# Walking a nanobody across a bacterial glyoxalase-family protein

The target is a bacterial protein of the glyoxalase/bleomycin resistance protein/dioxygenase family; the stretch used here may be one domain of something larger.

Target sequence: MELGQFSVGLKVKDIIKSKEFYETLGFIIDPKCGSIADKWLVLEKGTTVIGLFEGMFEANILTFNPPDVRAIEKHLKDNGIAFDTPTQGDSGPTHCVLKDPDDNSIMFDQF

The binder is a nanobody, a single antibody domain that makes contact mostly through three loops, CDR1, CDR2 and CDR3. Its residues are numbered sequentially along the chain shown, not by an antibody scheme.

Starting design: EVQLVESGGGVVQPGGSLRLSCVASRIISKIFYGAWYRQTPGNQRDWLATINPRGLTTYADSVKGRFTVSRDNAKNTVYLQMNSLRPEDTALYYCRDDLLQYWGQGTLVTVSS

Folding the sequences together gives this model.
Amino acid sequence: MELGQFSVGLKVKDIIKSKEFYETLGFIIDPKCGSIADKWLVLEKGTTVIGLFEGMFEANILTFNPPDVRAIEKHLKDNGIAFDTPTQGDSGPTHCVLKDPDDNSIMFDQF
Amino acid sequence: EVQLVESGGGVVQPGGSLRLSCVASRIISKIFYGAWYRQTPGNQRDWLATINPRGLTTYADSVKGRFTVSRDNAKNTVYLQMNSLRPEDTALYYCRDDLLQYWGQGTLVTVSS
Repeated sequence: MELGQFSVGLKVKDIIKSKEFYETLGFIIDPKCGSIADKWLVLEKGTTVIGLFEGMFEANILTFNPPDVRAIEKHLKDNGIAFDTPTQGDSGPTHCVLKDPDDNSIMFDQF
Repeated sequence: EVQLVESGGGVVQPGGSLRLSCVASRIISKIFYGAWYRQTPGNQRDWLATINPRGLTTYADSVKGRFTVSRDNAKNTVYLQMNSLRPEDTALYYCRDDLLQYWGQGTLVTVSS
């Protein structure tokens, strides 16, 4: 079962300061995703992907981009795992949101 | 405090159109996974449409081709354009951010002759 590309969405207080910090580490902004005006950026370095979100998140979020989010959801439900947001529709892009046992937020987001 | 506020509901004739708006309060700086749901009395809320932060849209089969979800990030607003309305579209319409799990209070749409 493929979980897909991993990224972490970071809750940040000042997206400009955070952007500059990660650029110092060699991250490059994905110009096709987000903007400072939208208070959201995606940064990449090799296979590492970090999202920056300036807003009222309670916590950071673990994000995966699987080829088949509905299969992952079914597997987790079959093992008794509850979801905060289930997938919607029968086919095509969708997402689901859940928490791990320590209340860390996880999103599976299929494009 | 209310995190999301829907507006634009009302009474419209069959075949008519309405545009719903969902505005985030100042507490929420951005709507990330904007979604629209609707509910009739005694039933669960049904998913209608979603727009993600990149602008990708998805629709339930029951509204595809008639409803369009869109967003204006400068106004922190998500819209639902409803065309070719039918009596079965009569419901309380809710906005939600599927990531942050905030709901609006709902706006009533009534489609009747």

No binding was measured for this document: every structure and every outcome in it was computed.

In the starting model, CDR1 lay over the target's strands and the loop that follows Glu54. Binder Ile27 sat on target Met56, Phe32 on Phe53, and Tyr33 among His95, Met107 and Asp109, with a hydrogen bond to Asp109. CDR2 covered Trp40, Pro93 and Phe111. CDR3 placed Leu99 and Leu100 against Phe57, while Arg96 and Asp98 made polar contacts around Thr85 and His95.

Each variant below was compared with the parent sequence, meaning the best design so far. A swap was carried forward only if its variant became the new parent.

## Tryptophan in place of Ile27, valine in place of Phe32

This pair of swaps was predicted to yield a binder that, compared to the parent sequence, grips the target far less firmly. Both positions are in CDR1. In the parent, Ile27 rested on the target's Met56 and Phe32 on its Phe53. The variant had no reliably modelled placement, so its new contacts cannot be read. Valine is much smaller than phenylalanine and may have covered Phe53 poorly, but the two swaps were not separated. The parent stayed as it was.

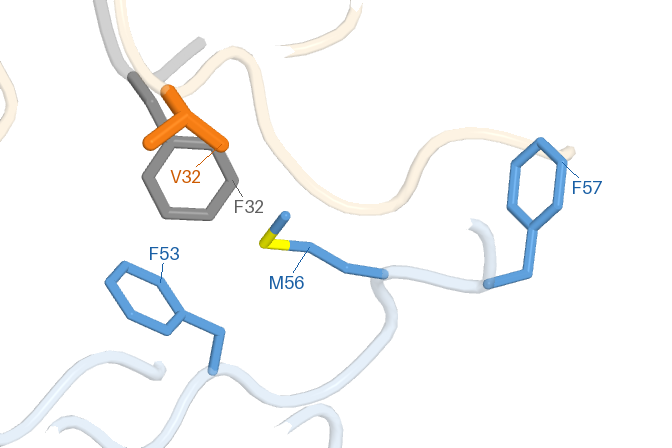
Valine in place of Phe32, with the old side chain in gray, the new one in orange and target residues Phe53, Met56 and Phe57 in blue. Each close-up shows one of several predicted models, with close polar atoms joined by dashes; a bond that most other predictions lack is treated as absent in the text.

## Asparagine in place of Asp98

The Asn98 variant was predicted to bind the target far less avidly than the parent sequence. Asp98, in CDR3, packed on target residues Thr85 and His95, hydrogen-bonded to His95 through its side chain, and hydrogen-bonded to Thr85 through its backbone. Asparagine is almost the same size but carries no negative charge. As this was the only swap, the predicted loss belongs to it; the missing charge beside His95 is a likely reason, though the model gave no trustworthy new pose to check. Asp98 was kept.

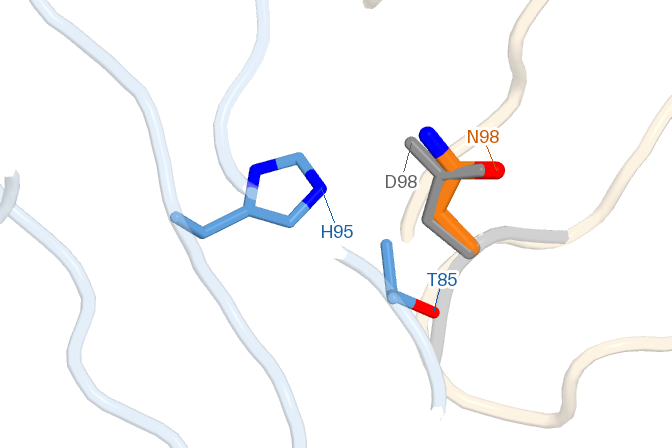
Asparagine in place of Asp98, with the variant laid onto the earlier design's pose, near target residues Thr85 and His95.

## Valine in place of Leu99

Change: valine in place of Leu99. Predicted effect on the binder's hold on the target: neither clearly tighter nor clearly looser. Leu99, in CDR3, packed on the target's Phe57, Ile61 and Met107. The shorter valine only grazed those residues and Val97, and Ser29 of the binder lost its hydrogen bond to the backbone of Glu54. On contacts alone one might have expected a loss, and they do not explain why none was predicted. The parent kept Leu99.

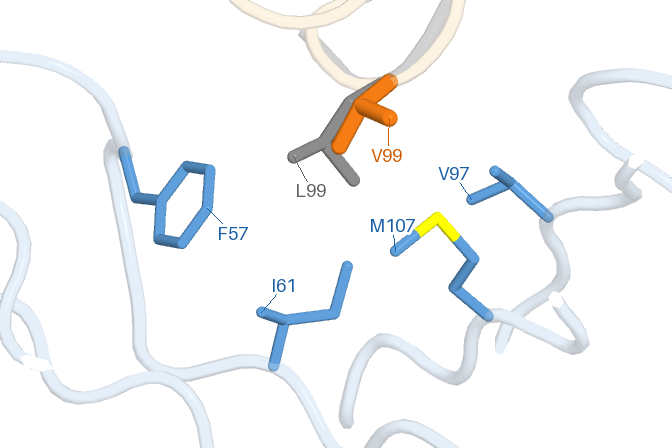
Valine in place of Leu99, near target residues Phe57, Ile61, Val97 and Met107.

## Phenylalanine in place of Leu100

There was reason to expect, from the modelling, that phenylalanine in place of Leu100 makes binding to the target stronger. Leu100, next along CDR3, had packed on the target's Phe57. Phe100 packed instead on Phe53, Glu58 and Ala59. The larger aromatic side chain probably covered more of this partly greasy surface. This single swap was carried forward, so the parent sequence now had Phe100.

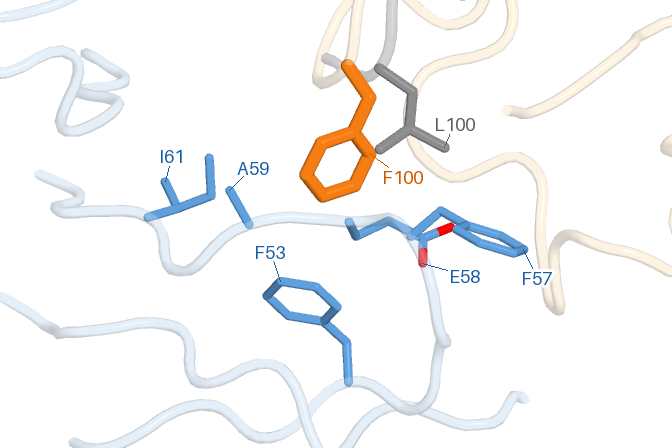
Phenylalanine in place of Leu100, near target residues Phe53, Phe57, Glu58, Ala59 and Ile61.

## Serine in place of Ile28, isoleucine in place of Phe32, arginine in place of Tyr33

These three CDR1 swaps were predicted to yield a binder that, compared to the parent sequence, grips the target far less firmly. In the parent, Ile28 only brushed the target's Glu58, Phe32 packed on Trp40 and Phe53, and Tyr33 packed on His95, Met107 and Asp109 while hydrogen-bonding to Asp109. No dependable pose emerged for the variant. The swaps removed two aromatic side chains at once, a plausible reason for the loss, but their shares cannot be told apart. None was kept.

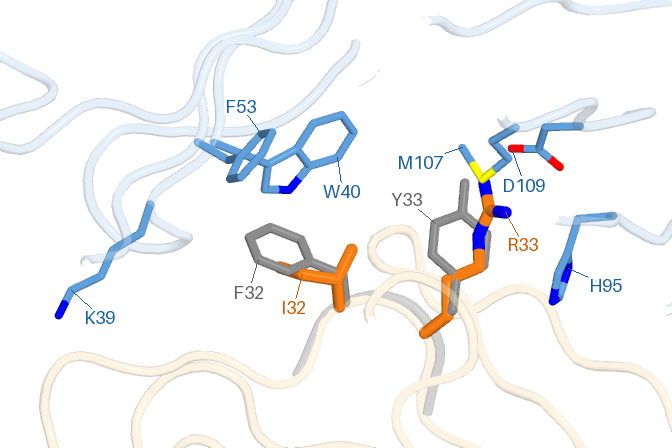
Arginine in place of Tyr33 and isoleucine in place of Phe32, with the variant laid onto the earlier design's pose, near target residues Lys39, Trp40, Phe53, His95, Met107 and Asp109.

## Leucine in place of Phe100, glutamic acid in place of Gln101

The Leu100/Glu101 variant was predicted to bind the target far less avidly than the parent sequence. The first swap returned position 100 to its starting residue, giving up the aromatic ring that had packed on Phe53, Glu58 and Ala59. The second put a negative charge where neutral Gln101 had packed on the target's Asp84. Repulsion between two acids is a reasonable suspicion, but the new pose was too uncertain to test it. The parent remained unchanged.

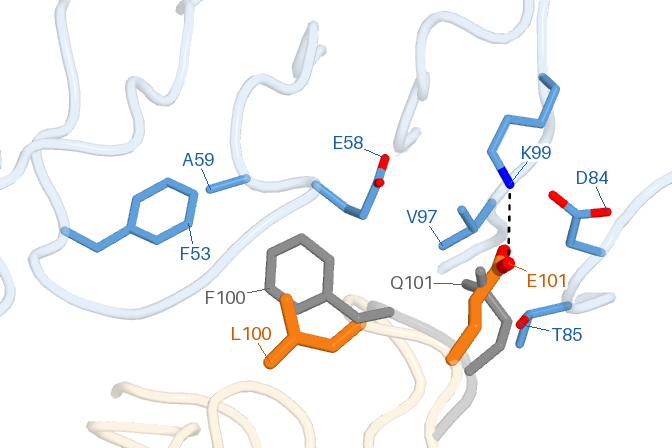
Glutamic acid in place of Gln101 and leucine in place of Phe100, near target residues Phe53, Glu58, Ala59, Asp84, Thr85, Val97 and Lys99.

## Isoleucine in place of Pro53, arginine in place of Gln101, arginine in place of Tyr102

Change: isoleucine in place of Pro53, with arginine in place of both Gln101 and Tyr102. Predicted effect on the binder's hold on the target: much looser. Pro53, in CDR2, had packed on the target's Trp40; in CDR3, Gln101 had packed on Asp84, and Tyr102 had lightly touched Phe57 and Glu58. Arginine might have been expected to suit the acidic Asp84 and Glu58, yet the prediction went the other way. Without a settled pose, the contacts offer no explanation. All three swaps were dropped.

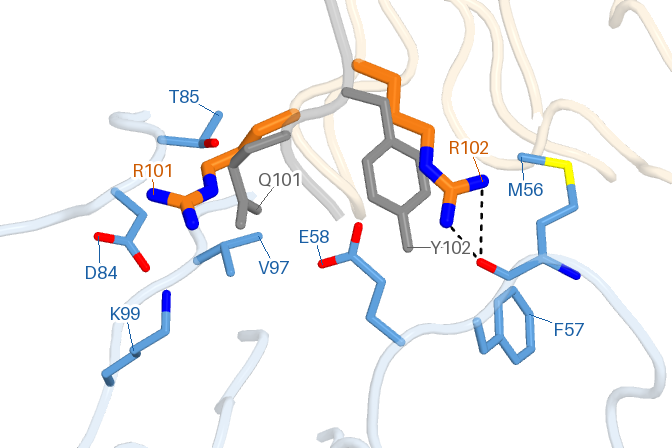
Arginine in place of Gln101 and of Tyr102, near target residues Met56, Phe57, Glu58, Asp84, Thr85, Val97 and Lys99.

## Tyrosine in place of Phe32, valine in place of Leu99

There was reason to expect, again from the modelling, that this pair makes binding to the target stronger. Phe32 had packed on the target's Trp40 and Phe53; Tyr32 packed on Phe53, Met56, Phe57 and Met107. Val99 kept Met107 but lost Ile61. Elsewhere, Ser29 gained a backbone-to-backbone hydrogen bond with Gly55, and Lys30 packed on Lys39 and Met56, while Leu56 and Phe100 lost some packing. Valine at 99 had made little difference alone in an earlier parent, which hints that tyrosine mattered more here. Both swaps were carried forward.

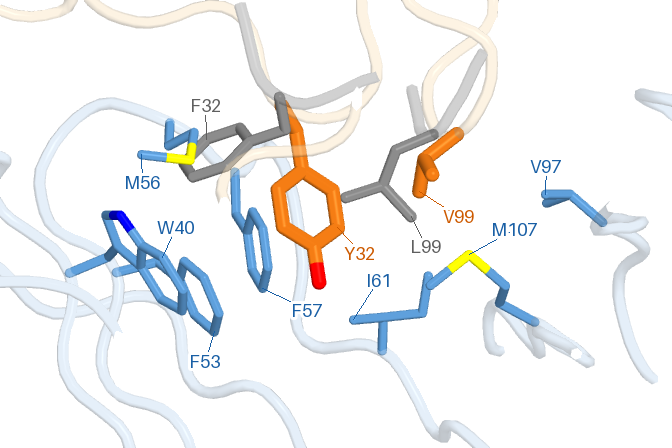
Tyrosine in place of Phe32 and valine in place of Leu99, near target residues Trp40, Phe53, Met56, Phe57, Ile61, Val97 and Met107.

## Serine in place of Arg54, valine in place of Tyr102

This pair was predicted to yield a binder that, compared to the parent sequence, grips the target far less firmly. Arg54, in CDR2, had packed on the target's Cys33 and Trp40; the small Ser54 hardly reached Trp40. In CDR3, Tyr102 had packed on and hydrogen-bonded to Glu58, and Val102 held no lasting contact. Valine cannot form a side-chain hydrogen bond, which probably contributed. Ser29 also lost its backbone bond with Gly55, and Tyr32 its packing on Met107. Both original residues stayed.

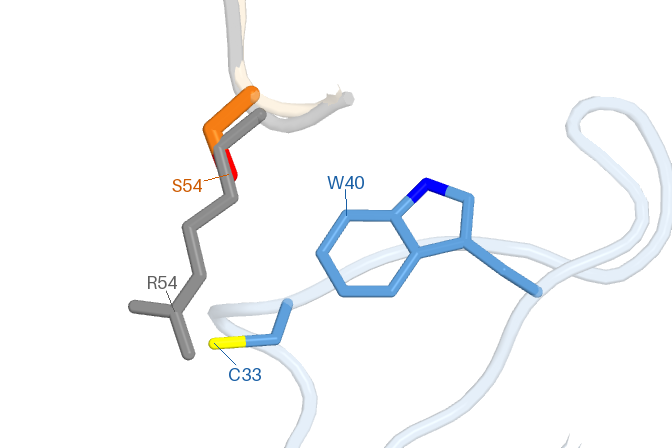
Serine in place of Arg54, near target residues Cys33 and Trp40.

## Threonine in place of Ile28, isoleucine in place of Thr50, alanine in place of Pro53

The Thr28/Ile50/Ala53 variant was predicted to bind the target less avidly than the parent sequence. Ile28 had packed on the target's Met56, but Thr28 only skimmed Gly55. Ala53 kept just a trace of the contact Pro53 had made with Trp40. Ile50 still packed on His95, as Thr50 had. The smaller side chains at 28 and 53 may have left greasy surface uncovered, though the three swaps cannot be ranked. None was carried forward.

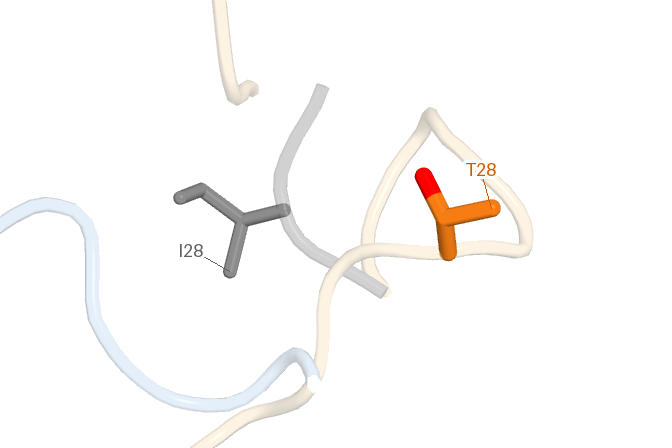
Threonine in place of Ile28, with the old binder laid onto the new pose and no target residue close enough to be drawn.

## Glycine in place of Lys30, phenylalanine in place of Tyr32, leucine in place of Phe100

Change: glycine in place of Lys30, phenylalanine in place of Tyr32, leucine in place of Phe100. Predicted effect on the binder's hold on the target: much looser. Gly30 kept its backbone bond with Gly55 but, having no side chain, lost the packing on Lys39 and Met56. Phe32 retained Phe53, Met56 and Phe57 but not Met107. Leu100 still packed on Phe57, while Val99 lost Met107. The lost side chain at 30 is one likely contributor among three swaps. The parent stood.

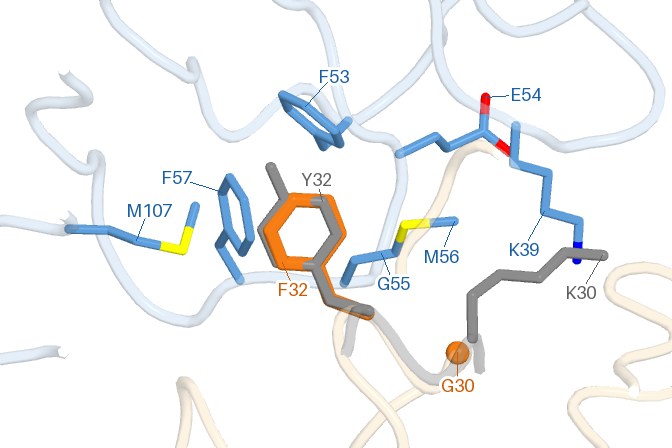
Phenylalanine in place of Tyr32 and glycine in place of Lys30, near target residues Lys39, Phe53, Glu54, Gly55, Met56, Phe57 and Met107.

## Alanine in place of Thr50, leucine in place of Arg96, leucine in place of Tyr102

There was reason to expect, on the computed evidence, that these three swaps make binding to the target much weaker. Thr50 had packed on the target's His95. Arg96, in CDR3, had hydrogen-bonded to Thr85 and to the backbone of Asp84, and Tyr102 had packed on and hydrogen-bonded to Glu58. Leucine cannot replace such side-chain hydrogen bonds, a probable part of the loss, although the variant's own pose was unreliable. The swaps were set aside.

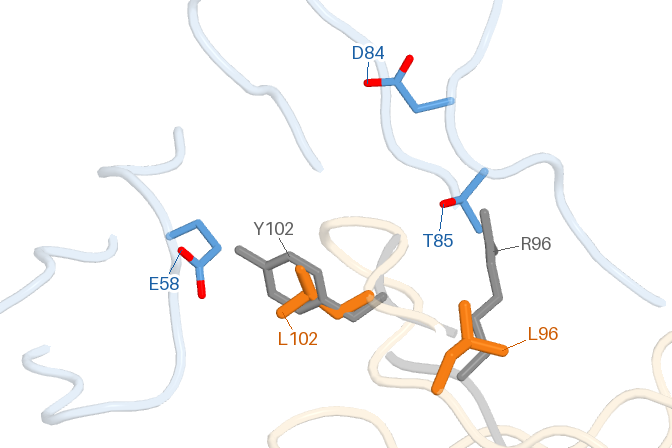
Leucine in place of Arg96 and of Tyr102, near target residues Glu58, Asp84 and Thr85.

## Asparagine in place of Ser29, arginine in place of Lys30, tryptophan in place of Tyr33

These CDR1 swaps were predicted to yield a binder that, compared to the parent sequence, grips the target more firmly. Asn29 kept a side-chain bond to the backbone of Gly55 and added packing on Phe57. Arg30 kept its backbone bond with Gly55 and its packing on Lys39, but lost Met56. Trp33 gave up Tyr33's hydrogen bond to Asp109, kept His95 and Met107, and gained Phe53. Binder residues Val2 and Leu4 also came to pack on Phe57. Tryptophan's larger aromatic surface may have helped, but the three swaps were never separated. All were carried forward.

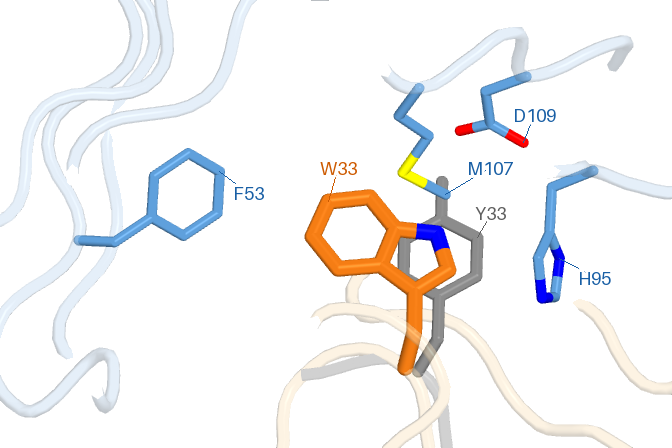
Tryptophan in place of Tyr33, near target residues Phe53, His95, Met107 and Asp109.

## Arginine in place of Ile31

The Arg31 variant was predicted to bind the target far less avidly than the parent sequence. Ile31, in CDR1, had packed on the target's Phe57; Arg31 found no stable partner. The disturbance spread to its neighbours: Asn29 and Arg30 lost their hydrogen bonds to Gly55, and Trp33 lost Phe53. With only one swap made, the loss can be assigned to it, probably because a charged side chain replaced a greasy one beside an aromatic ring. Ile31 was kept.

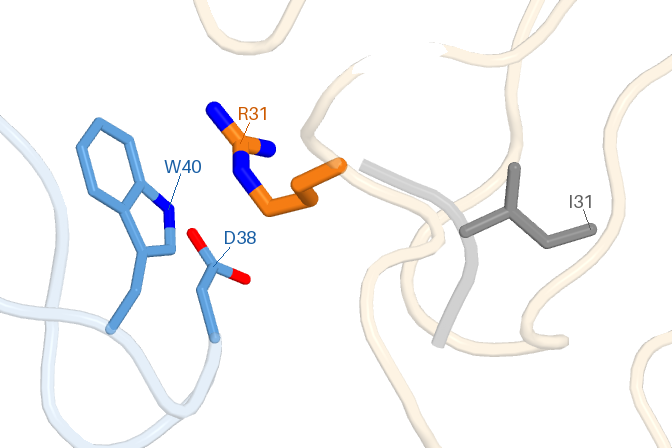
Arginine in place of Ile31, with the old binder laid onto the new pose, near target residues Asp38 and Trp40.

## Valine in place of Ile28, valine in place of Thr50, valine in place of Phe100

Change: valine in place of Ile28, Thr50 and Phe100. Predicted effect on the binder's hold on the target: much looser. Val28 still made only light contact, now with Gly55 and Met56, and Val50 packed on His95 more fully than Thr50 had. Phe100, however, had covered Met56, Phe57, Glu58 and Ala59, and Val100 reached only Phe57. That loss of aromatic bulk is the clearest candidate cause, though not an isolated one. Val2 and Leu4 also lost Phe57, and Asn29 its bond to Gly55. The parent was retained.

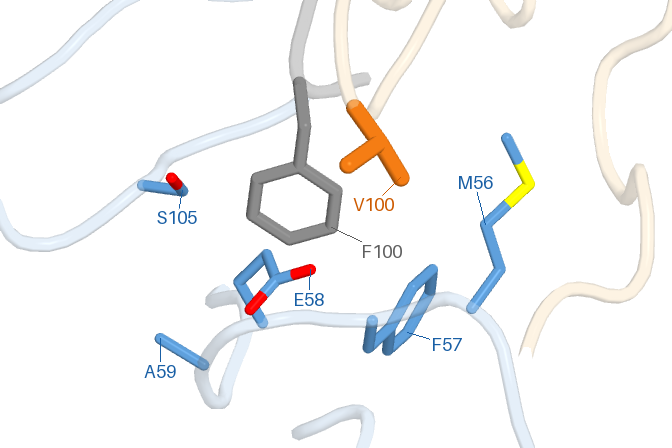
Valine in place of Phe100, near target residues Met56, Phe57, Glu58, Ala59 and Ser105.

## Lysine in place of Phe100

There was reason to expect, from the predictions, that lysine in place of Phe100 makes binding to the target weaker. Lys100 formed a salt bridge with Glu58 and a hydrogen bond to the backbone of Gly55, but gave up the packing of Phe100. The whole pose shifted: Arg30, Tyr32 and Trp47 found new contacts, while Val2, Leu4 and Asn29 lost theirs with Phe57 or Gly55. The new polar contacts apparently did not repay the lost aromatic packing. Phe100 stayed.

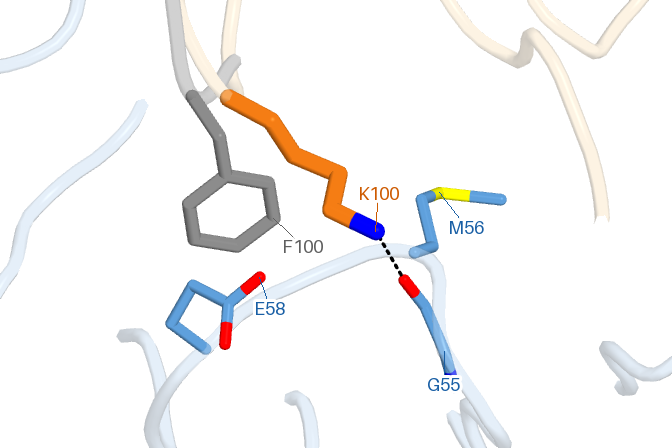
Lysine in place of Phe100, with the old binder laid onto the new pose, near target residues Gly55, Met56 and Glu58.

## Serine in place of Asn29, glycine in place of Arg30, asparagine in place of Tyr32

These three swaps were predicted to yield a binder that, compared to the parent sequence, grips the target far less firmly. Ser29 and Gly30 retained only faint contact around Gly55 and Met56. Tyr32 had hydrogen-bonded to the backbones of Lys39 and Glu54 and packed on Lys39, Trp40, Phe53 and Met56; Asn32 packed only on Met56 and Phe57. Smaller side chains probably left much of this patch uncovered, though no single swap can be blamed. The parent was left intact.

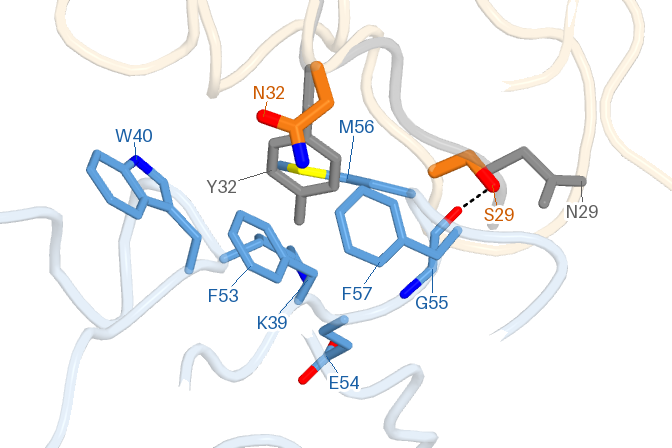
Asparagine in place of Tyr32 and serine in place of Asn29, near target residues Lys39, Trp40, Phe53, Glu54, Gly55, Met56 and Phe57.

## The best design

The overall best was the variant that introduced Asn29, Arg30 and Trp33, on top of the earlier Tyr32, Val99 and Phe100. It was predicted to bind far better than the starting design, with a confidently modelled interface.

Final design: EVQLVESGGGVVQPGGSLRLSCVASRIINRIYWGAWYRQTPGNQRDWLATINPRGLTTYADSVKGRFTVSRDNAKNTVYLQMNSLRPEDTALYYCRDDVFQYWGQGTLVTVSS

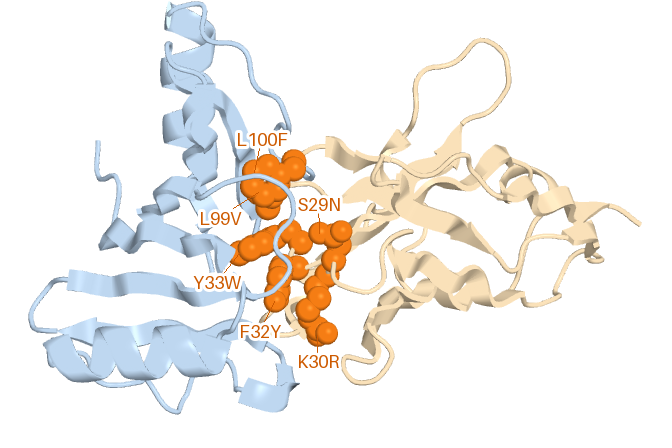
The whole final complex, with the target in pale blue, the binder in pale orange and the side chains that differ from the start as orange spheres.

## What this target wants from a binder

The predictions favor a broad, mostly aromatic and greasy surface over the target's Phe53, Met56 and Phe57, framed by a few well-placed polar contacts.

The firmest lessons come from single swaps. Position 98 wants aspartic acid beside His95 and Thr85; even asparagine was predicted to cost a great deal. Position 31 wants a greasy side chain against Phe57, not arginine. Position 100 favors phenylalanine: it was predicted to beat leucine and lysine directly, and the mixed variants with leucine or valine there also fared worse. Position 99 tolerates either leucine or valine.

Other lessons are less certain because swaps came together. Large aromatics look best at 32 and 33, where tyrosine and tryptophan appear in the final design. Asparagine at 29 and arginine at 30 arrived with that tryptophan, so their own value is unproven, but variants with glycine at 30 did poorly. Arg96 near Asp84 and Thr85, Tyr102 on Glu58, and Pro53 and Arg54 near Trp40 all seem worth keeping, since every variant that changed them was predicted to be weaker.

What to avoid, then, is trimming the aromatic side chains, placing charge against Phe57, or trading broad packing for a lone salt bridge. Whether the final design truly binds remains to be tested.